Interviewer: The binder covers a mixed nonpolar and charged surface, mostly helices and loops, on a DUF6879 domain-containing protein from Herbihabitans rhizosphaerae.

Target: MRMTLAEFGAMSLAFKKSAFRFETLPHYAGESERAGLALFLSGAEKPADHNERTHETMRRLAAEGKKVQKVKVVSRPYTDYTRYALEWSIPGSVAAGWEHRILDVTDRNVDLPTFDYWLYDDSKVVVVNYDDDGVPVDAELIEGDDVERYRRWRDLALEESVPFSVFRA

Starting minibinder: SRAERLMERFRELMEEVAETDDAEVVEALMEVAEELIEEAKDNPELRALFEKEVDEFGKKPWPFGALDFVVSAIRRYLKRIEE

The predicted pose of the binder on its target:
């Protein structure tokens, strides 16, 4: 079912217990990341305040007892975006308390989708569609019995991935 | 004017969304954005201003990238009214 912008935004802020993110693309062109990526590619040092507002939100969610998990699928060779994510963004997110796991598929296949989704409160799925440049296009809400295969995909993704803290790039 | 009031409200809500975890603020933001999109159909100057404001706020960090999604969708709707 097509999901409106207001519904997605509200759900991303209103989940009660948990959010799971399955992330598959080699690059994303989100406006909020452009400045950080450009700075990374310029050879600059990572700013002390890199993503600090996002980290403050992550810490608040953790203090509220909400669990946020992310599995990022990667394959070599890494794009510039993936290098930026692994070297700057993910270390900061982990330090702020986010459970961030890496699934390296360079040399193997896993029975997982190649598209992105969120699973909220174990009961609502939002499939996020992107264009070829990694810009979000639209989203679809999935509820009811159809959610079960997304739960199984989450469980497999968590089983087959490793915590970022032990990941070897 | 109505357009000026809507733009002021949009700016307020964008700031509030960037600083809070309140789902009702997101809903209010999108209601105002939808009204601005409708006003922009016959007002190219408003459309250009709205696009600029959206671009400036799209650079703000927000958890899970949800703000990027909102910004992208507003831009796509605005692009479609040029057709």
């Amino acid at each position: 079912m097509r999901m409106t912008l207001a519904e997605f935004g509200a759900m991303s802020l209103a989940f009660k217990k948990s959010a799971f993110r399955f992330e598959t693309l080699p690059h994303y062109a989100g406006e909020s990341e452009r400045a950080g990526l450009a700075l990374f590619l310029s050879g600059a040092e990572k700013p002390a305040d890199h993503n600090e507002r996002t980290h403050e939100t992550m810490r608040r969610l953790a203090a509220e007892g909400k669990k946020v998990q992310k599995v990022k699928v990667v394959s070599r060779p890494y794009t510039d975006y993936t290098r930026y994510a692994l070297e700057w963004s993910i270390p900061g997110s982990v330090a702020a308390g986010w459970e961030h796991r890496i699934l390296d598929v360079t040399d193997r296949n896993v029975d997982l989708p190649t598209f992105d989704y969120w699973l909220y409160d174990d009961s609502k799925v939002v499939v996020v569609n992107y264009d070829d440049d990694g810009v979000p296009v639209d989203a679809e809400l999935i509820e009811g019995d159809d959610v079960e295969r997304y739960r199984r995909w989450r469980d497999l993704a968590l089983e087959e991935s490793v915590p970022f803290s032990v990941f070897r790039a | 004017s109505r357009a000026e009031r809507l733009m002021e409200r949009f700016r307020e809500l964008m700031e509030e969304v960037a600083e809070t975890d309140d789902a009702e603020v997101v809903e209010a933001l999108m209601e105002v954005a939808e009204e601005l999109i409708e006003e922009a159909k016959d007002n190219p100057e408003l459309r250009a201003l709205f696009e600029k404001e959206v671009d400036e706020f799209g650079k703000k960090p927000w958890p899970f990238g949800a703000l990027d999604f909102v910004v992208s969708a507003i831009r796509r709707y605005l692009k479609r009214i040029e057709e």

Designer: Binder helix 2 lies against the target's first helix, while a loop and helix 4 reach neighboring patches. All structures and outcomes here are predictions, untested by experiment.

Interviewer: Binder Gly58, in helix 3, grazes target Glu31 and Ser32; Ile74, in helix 4, grazes target Leu5. Which way do Gly58Asn and Ile74Val push predicted binding?

Designer: Downward. No reliable pose emerges to explain why.

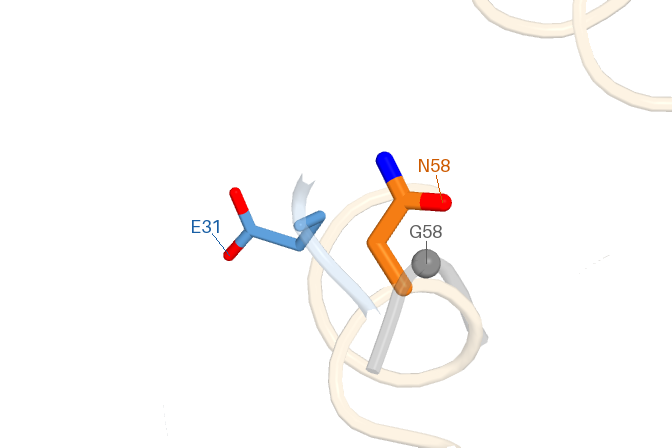
Gly58Asn overlaid on the parent's pose near target Glu31, with old side chains gray, new ones orange and target residues blue. These views use one predicted model apiece and draw its polar contacts as dashes; the description keeps to bonds found in a majority of the models.

Interviewer: Next come Asp21Gly, Lys60Glu, Phe64Ile and Phe69Leu. Binder loop residues Asp21 and Lys60 make little contact. Loop residue Phe64 meets target Phe15, Leu61, Val68 and Trp98; helix 4's Phe69 meets target Leu5, Phe8 and Pro136, among others. Stronger, weaker or unchanged?

Designer: About unchanged, by prediction, so the parent stays. In a shifted pose, Ile64 reaches only target Leu13 and Phe15, and Leu69 keeps the nonpolar partners. Glu60 hydrogen-bonds to the target backbone at Glu52 and Arg53, perhaps offsetting lost packing.

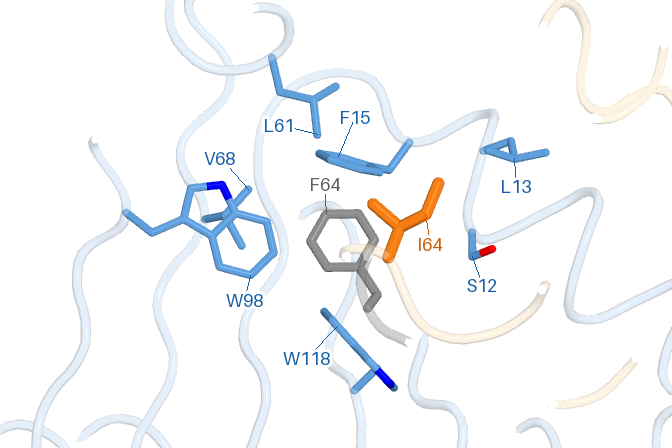
Phe64Ile among target Leu13, Phe15, Leu61 and Trp98.

Interviewer: Binder Met30, in helix 2, rests on target Leu5 and Ala6. Does Met30Lys, with Lys60Leu, Phe64Leu and Phe69Met, weaken or strengthen association?

Designer: It weakens predicted association, leaving no dependable pose. Altering several nonpolar contacts together may cost too much.

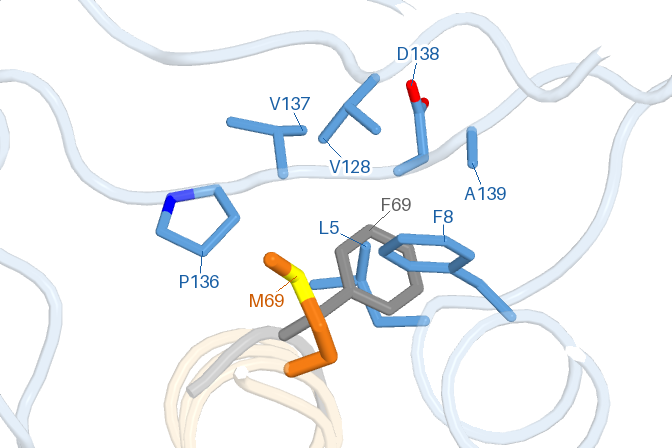
Phe69Met beside target Leu5, Phe8 and Pro136.

Interviewer: Binder Glu27, in helix 2, touches target Ala10. Is Glu27Phe with Phe69Ile expected to enhance or reduce affinity?

Designer: To reduce it, and the modelled placement is uncertain. Isoleucine branches near the backbone and may fit Phe69's site poorly, though neither mutation is isolated.

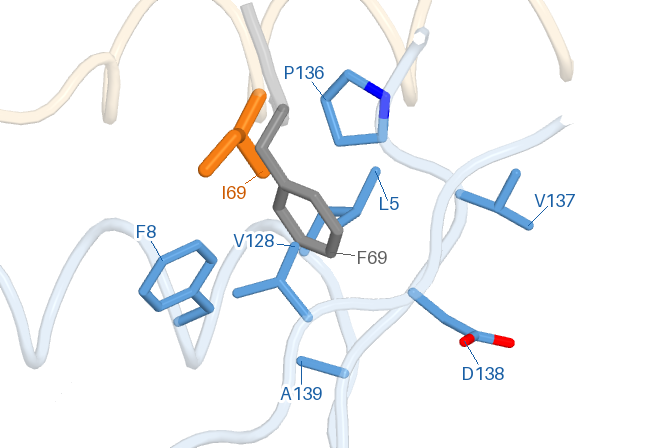
Phe69Ile beside target Leu5, Phe8 and Pro136.

Interviewer: Binder loop residue Trp62 skims target Thr54, and helix 3's Ala48 has no lasting contact. Does binding get worse or better with Glu27Tyr, Ala48Glu and Trp62His?

Designer: Better, the prediction says, and this becomes the parent. Tyr27 still touches target Ala10, Glu48 stays clear, and His62 hydrogen-bonds through its backbone to target Thr54. The smaller ring may let the loop settle closer.

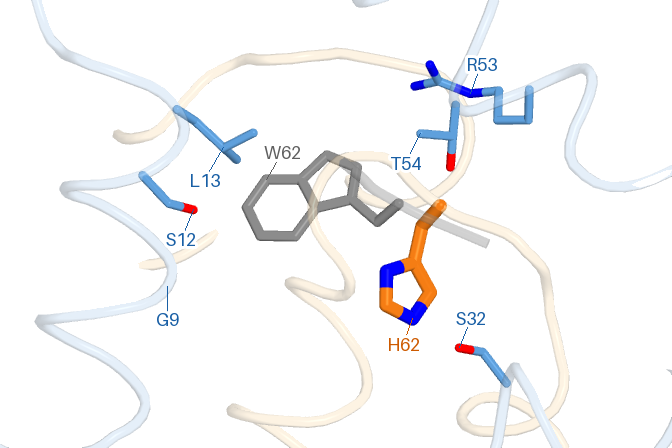
Trp62His near target Leu13, Arg53 and Thr54.

Interviewer: Binder Ala23, early in helix 2, touches target Ala10, while Lys60 brushes target Ser32. Is binding lost with Ala23Pro and Lys60Ile?

Designer: No, a gain is predicted, and both carry forward. Neither new residue makes steady contact, but the pose moves: binder Glu34 bonds to target Leu5's backbone, while Phe64 leaves target Phe15 and Leu61. The benefit seems indirect.

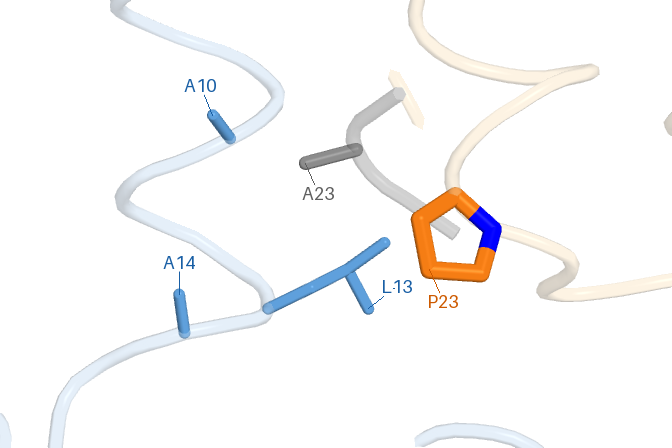
Ala23Pro near target Ala10, Leu13 and Ala14.

Interviewer: Binder Val26, in helix 2, leans on target Leu13; helix 3's Lys59 has no stable partner. Where do Val26Met and Lys59Arg push binding?

Designer: Downward, in the model. Met26 retains target Leu13, and Arg59 pairs with target Glu31 but approaches target Arg34. That repulsion, or the accompanying pose shift, may outweigh the salt bridge.

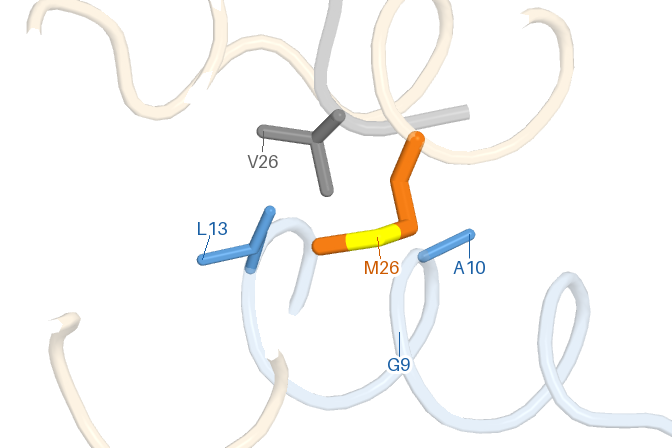
Val26Met near target Gly9, Ala10 and Leu13.

Interviewer: In binder helix 4, Leu67 touches target Glu31, and Asp68 hydrogen-bonds to the target backbone at Glu31 and Ser32. Sort Val26Phe, Leu67Ile and Asp68Gln together: stronger, weaker or unchanged?

Designer: Weaker, as computed, without a trustworthy pose. Aspartate's short carboxylate suits backbone amides, so losing it is one plausible cause.

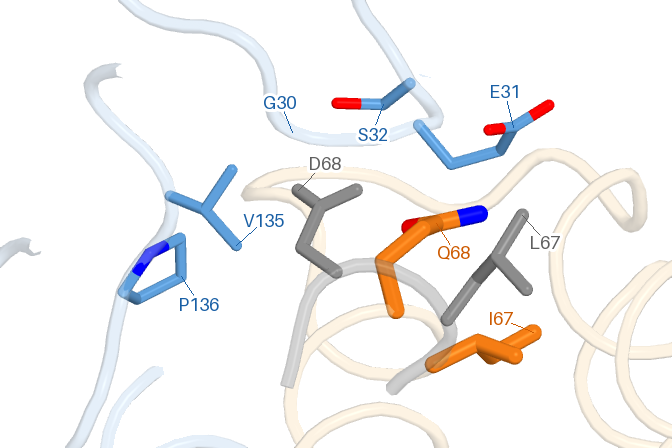
Asp68Gln and Leu67Ile near target Gly30, Glu31 and Ser32.

Interviewer: Binder Thr20, in helix 1, bonds through its backbone to target Arg53. Helix 3's Asp55 pairs with target Arg34, and helix 4's Arg76 touches target Val137. Do Thr20Trp, Asp55Tyr and Arg76Ala weaken or strengthen association?

Designer: They are predicted to weaken it. The binder shifts, Trp20's backbone bonds to target Arg60, Tyr55 meets target Glu31, and Ala76 loses contact. Lost salt bridges, including binder Asp21's to target Arg53, may be responsible.

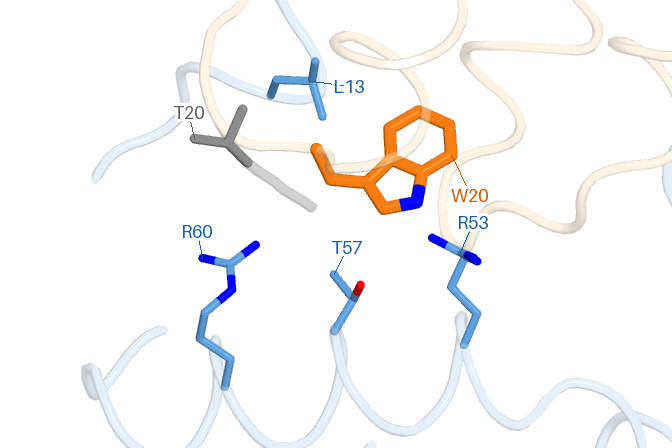
Thr20Trp near target Arg53, Thr57 and Arg60, with the parent overlaid on the new pose.

Interviewer: Binder Glu34, in helix 2, also pairs with target Arg2. Loop residue Pro63 touches target Arg53, and helix 4's Ser72 skims the region around target Pro136. Should Glu34Tyr, Pro63Gln, Phe69Ile and Ser72Ala enhance or reduce affinity?

Designer: A reduction is expected. In the shifted pose, Tyr34 disengages, Gln63 and Ala72 make only glancing contact, and Ile69 covers less than phenylalanine. Polar and packing losses probably combine.

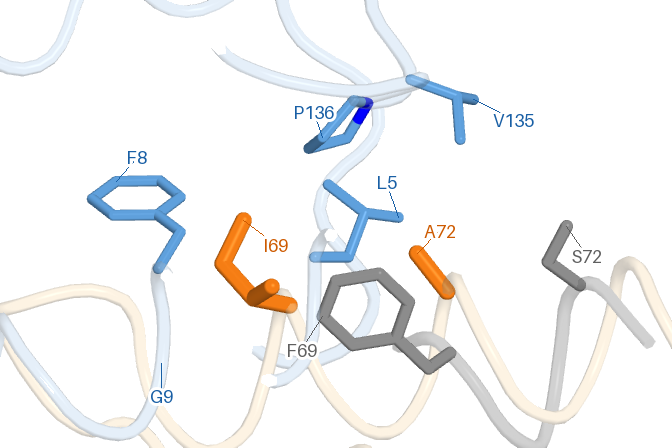
Phe69Ile and Ser72Ala near target Phe8, Val135 and Pro136, with the parent overlaid on the new pose.

Interviewer: Binder Phe64 currently rests on target Leu13, and helix 3's Val54 grazes target Glu31. Is binding worse or better with Thr20Ile, Glu34Phe, Val54Tyr and Phe64Tyr?

Designer: Far worse, by prediction, with no settled pose. Removing Glu34's salt bridge or bringing a hydroxyl into nonpolar surroundings could contribute.

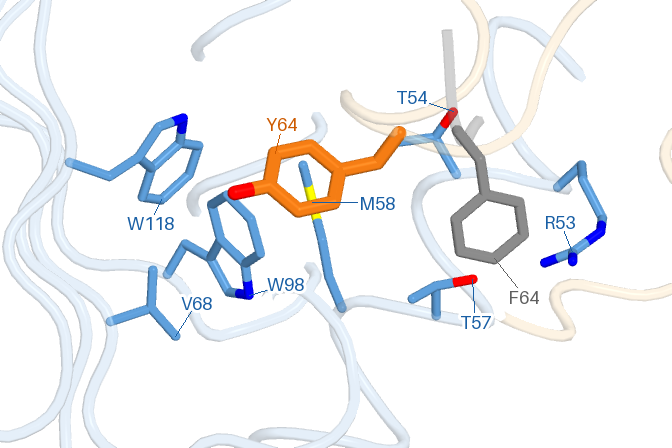
Phe64Tyr overlaid on the parent's pose near target Met58, Val68 and Trp98.

Interviewer: Helix 1's Ala18 bonds through its backbone to target Arg53, which binder loop residue Pro61 also touches. Binder Asp21 pairs with target Arg53 and Arg60, and Gly58 grazes target Glu31. Is binding lost with Ala18Val, Asp21Glu, Gly58Ala and Pro61Asp?

Designer: No, predicted binding rises, making this the parent. The pose shifts, and Val18 adds packing against target Arg53. Glu21 keeps both salt bridges and reaches target Leu13. Ala58 forms a backbone hydrogen bond with target Ser32, and Asp61 bonds to target Thr54. Extra reach and hydrogen bonding plausibly work together.

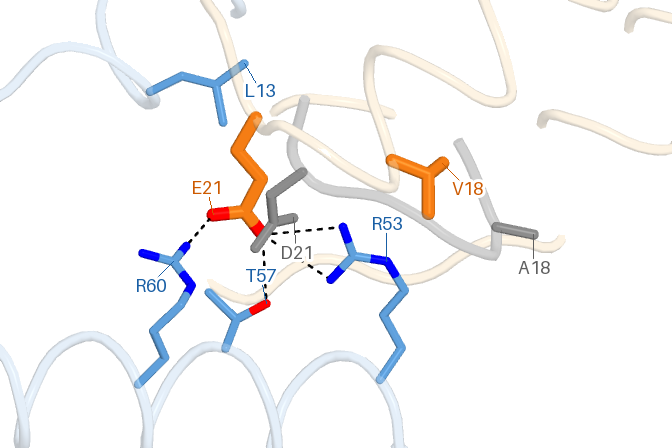
Asp21Glu and Ala18Val near target Leu13, Arg53, Thr57 and Arg60.

Interviewer: Binder Val26 now touches target Ala10, and Tyr27 touches target Glu7 and Ala10. Binder Leu67 and loop residue Gly65 lack steady partners. Which way do Val26Met, Tyr27Leu, Gly65His and Leu67Phe push binding?

Designer: Upward, in the model, and all are kept. Met26 spans target Gly9, Ala10 and Leu13, Leu27 keeps tyrosine's partners, His65 makes slight contact, and Phe67 lies against target Arg53. Broader packing may explain it, though Val26Met also appears in an earlier losing variant.

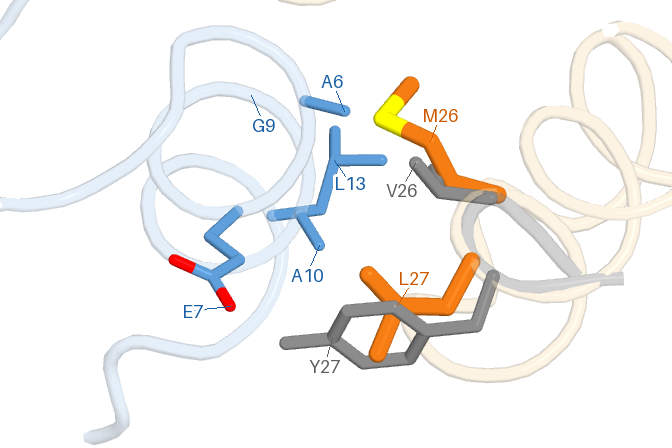
Val26Met and Tyr27Leu along target Glu7, Gly9, Ala10 and Leu13.

Interviewer: Binder Pro63 now nestles among target Thr54, Thr57, Met58 and Trp98, and helix 4's Val70 touches target Ala6. Are Ala58Glu, Asp61Asn, Pro63Tyr and Val70Glu together stronger, weaker or unchanged?

Designer: Much weaker, as computed, with no credible pose. Tyrosine may crowd proline's niche, while the glutamates would face acidic target Glu31 and nonpolar Ala6.

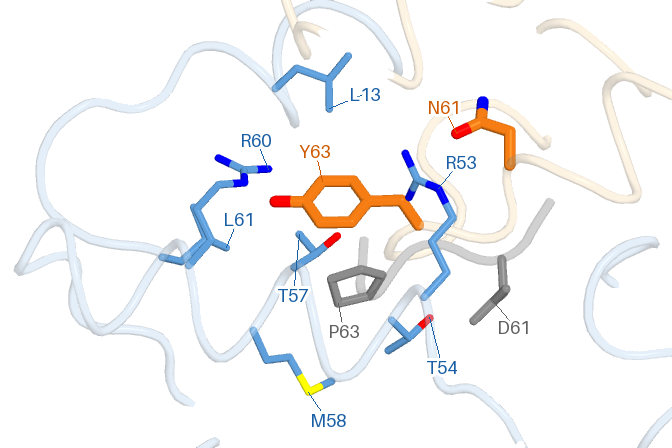
Pro63Tyr and Asp61Asn overlaid on the parent's pose near target Arg53, Thr54 and Met58.

Interviewer: Binder Glu21, Leu27 and Phe67 hold the contacts just described, and Arg76 still touches target Val137. Do Glu21Arg, Leu27Lys, Phe67Leu and Arg76Tyr weaken or strengthen association?

Designer: They greatly weaken modelled association. Arg21 still bonds to target Thr57 but faces target Arg53 and Arg60, probably turning attraction into repulsion. The other three lose steady contact.

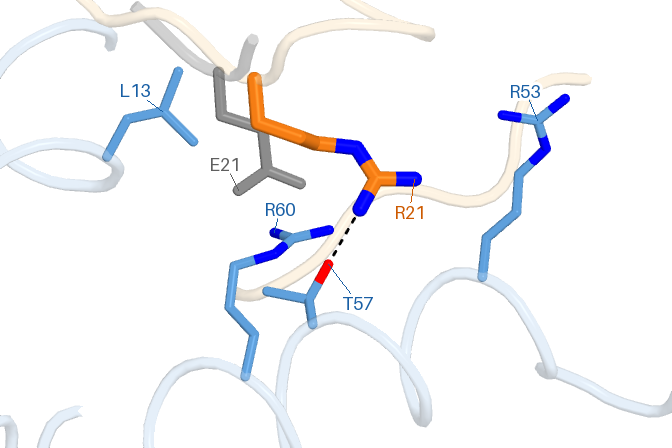
Glu21Arg near target Arg53, Thr57 and Arg60.

Interviewer: Binder His62 contacts target Leu13 and Thr54; Phe69 covers target Leu5, Phe8, Gly9 and Pro136. Are Glu21Met, His62Asn and Phe69Tyr expected to enhance or reduce affinity?

Designer: A large reduction is expected. Met21 keeps only target Leu13, Asn62 loses that same leucine, and Tyr69 loses target Gly9. The missing salt bridges seem the likeliest cause, though they are not isolated.

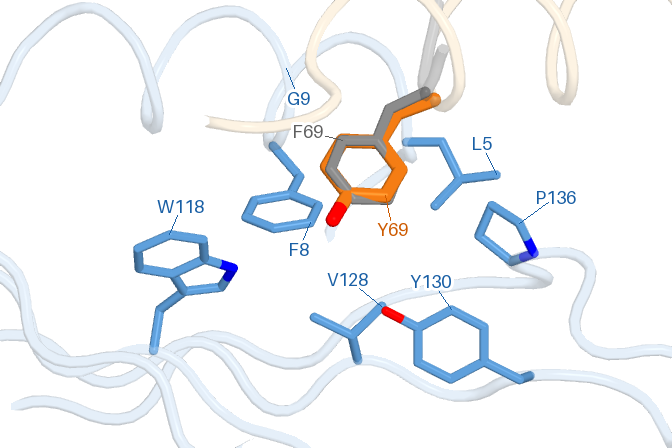
Phe69Tyr among target Leu5, Phe8, Gly9 and Pro136.

Interviewer: Which design is best overall?

Designer: The one carrying Ala18Val, Asp21Glu, Ala23Pro, Val26Met, Glu27Leu, Ala48Glu, Gly58Ala, Lys60Ile, Pro61Asp, Trp62His, Gly65His and Leu67Phe. It is predicted to bind far better than the start, with a confidently modelled interface.

Final sequence: SRAERLMERFRELMEEVVETEDPEVMLALMEVAEELIEEAKDNPELRELFEKEVDEFAKIDHPFHAFDFVVSAIRRYLKRIEE

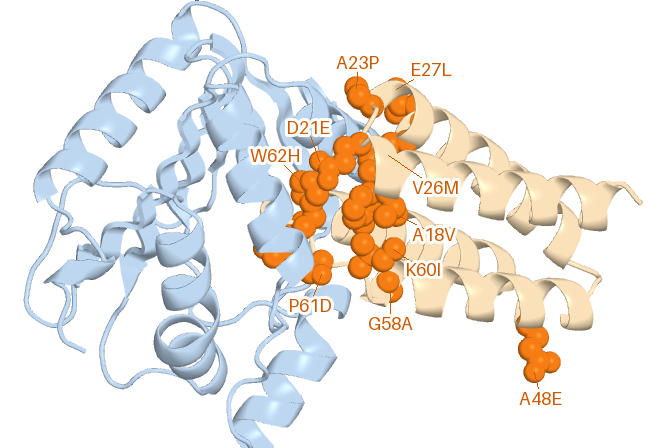
The final complex, with the target pale blue, the binder pale orange and mutated side chains as orange spheres.

Interviewer: What does this target want from a binder?

Designer: The predictions favor an acid at binder position 21, facing target Arg53 and Arg60, and short carboxylates at 61 and 68, bonding to target Thr54 and Ser32. They favor nonpolar side chains at binder positions 26, 27, 30 and 70 along the target's first helix, plus a small residue at 58 and proline at 63. Phenylalanines at 64 and 69 cover nonpolar patches, although one variant tolerates aliphatic replacements, and another at 67 meets target Arg53.

They disfavor removing or reversing the charge at binder position 21 once its salt bridges form, adding charge at 30 or 70, and putting tyrosine at 63, 64 or 69. Because every variant combines mutations, each preference remains an inference.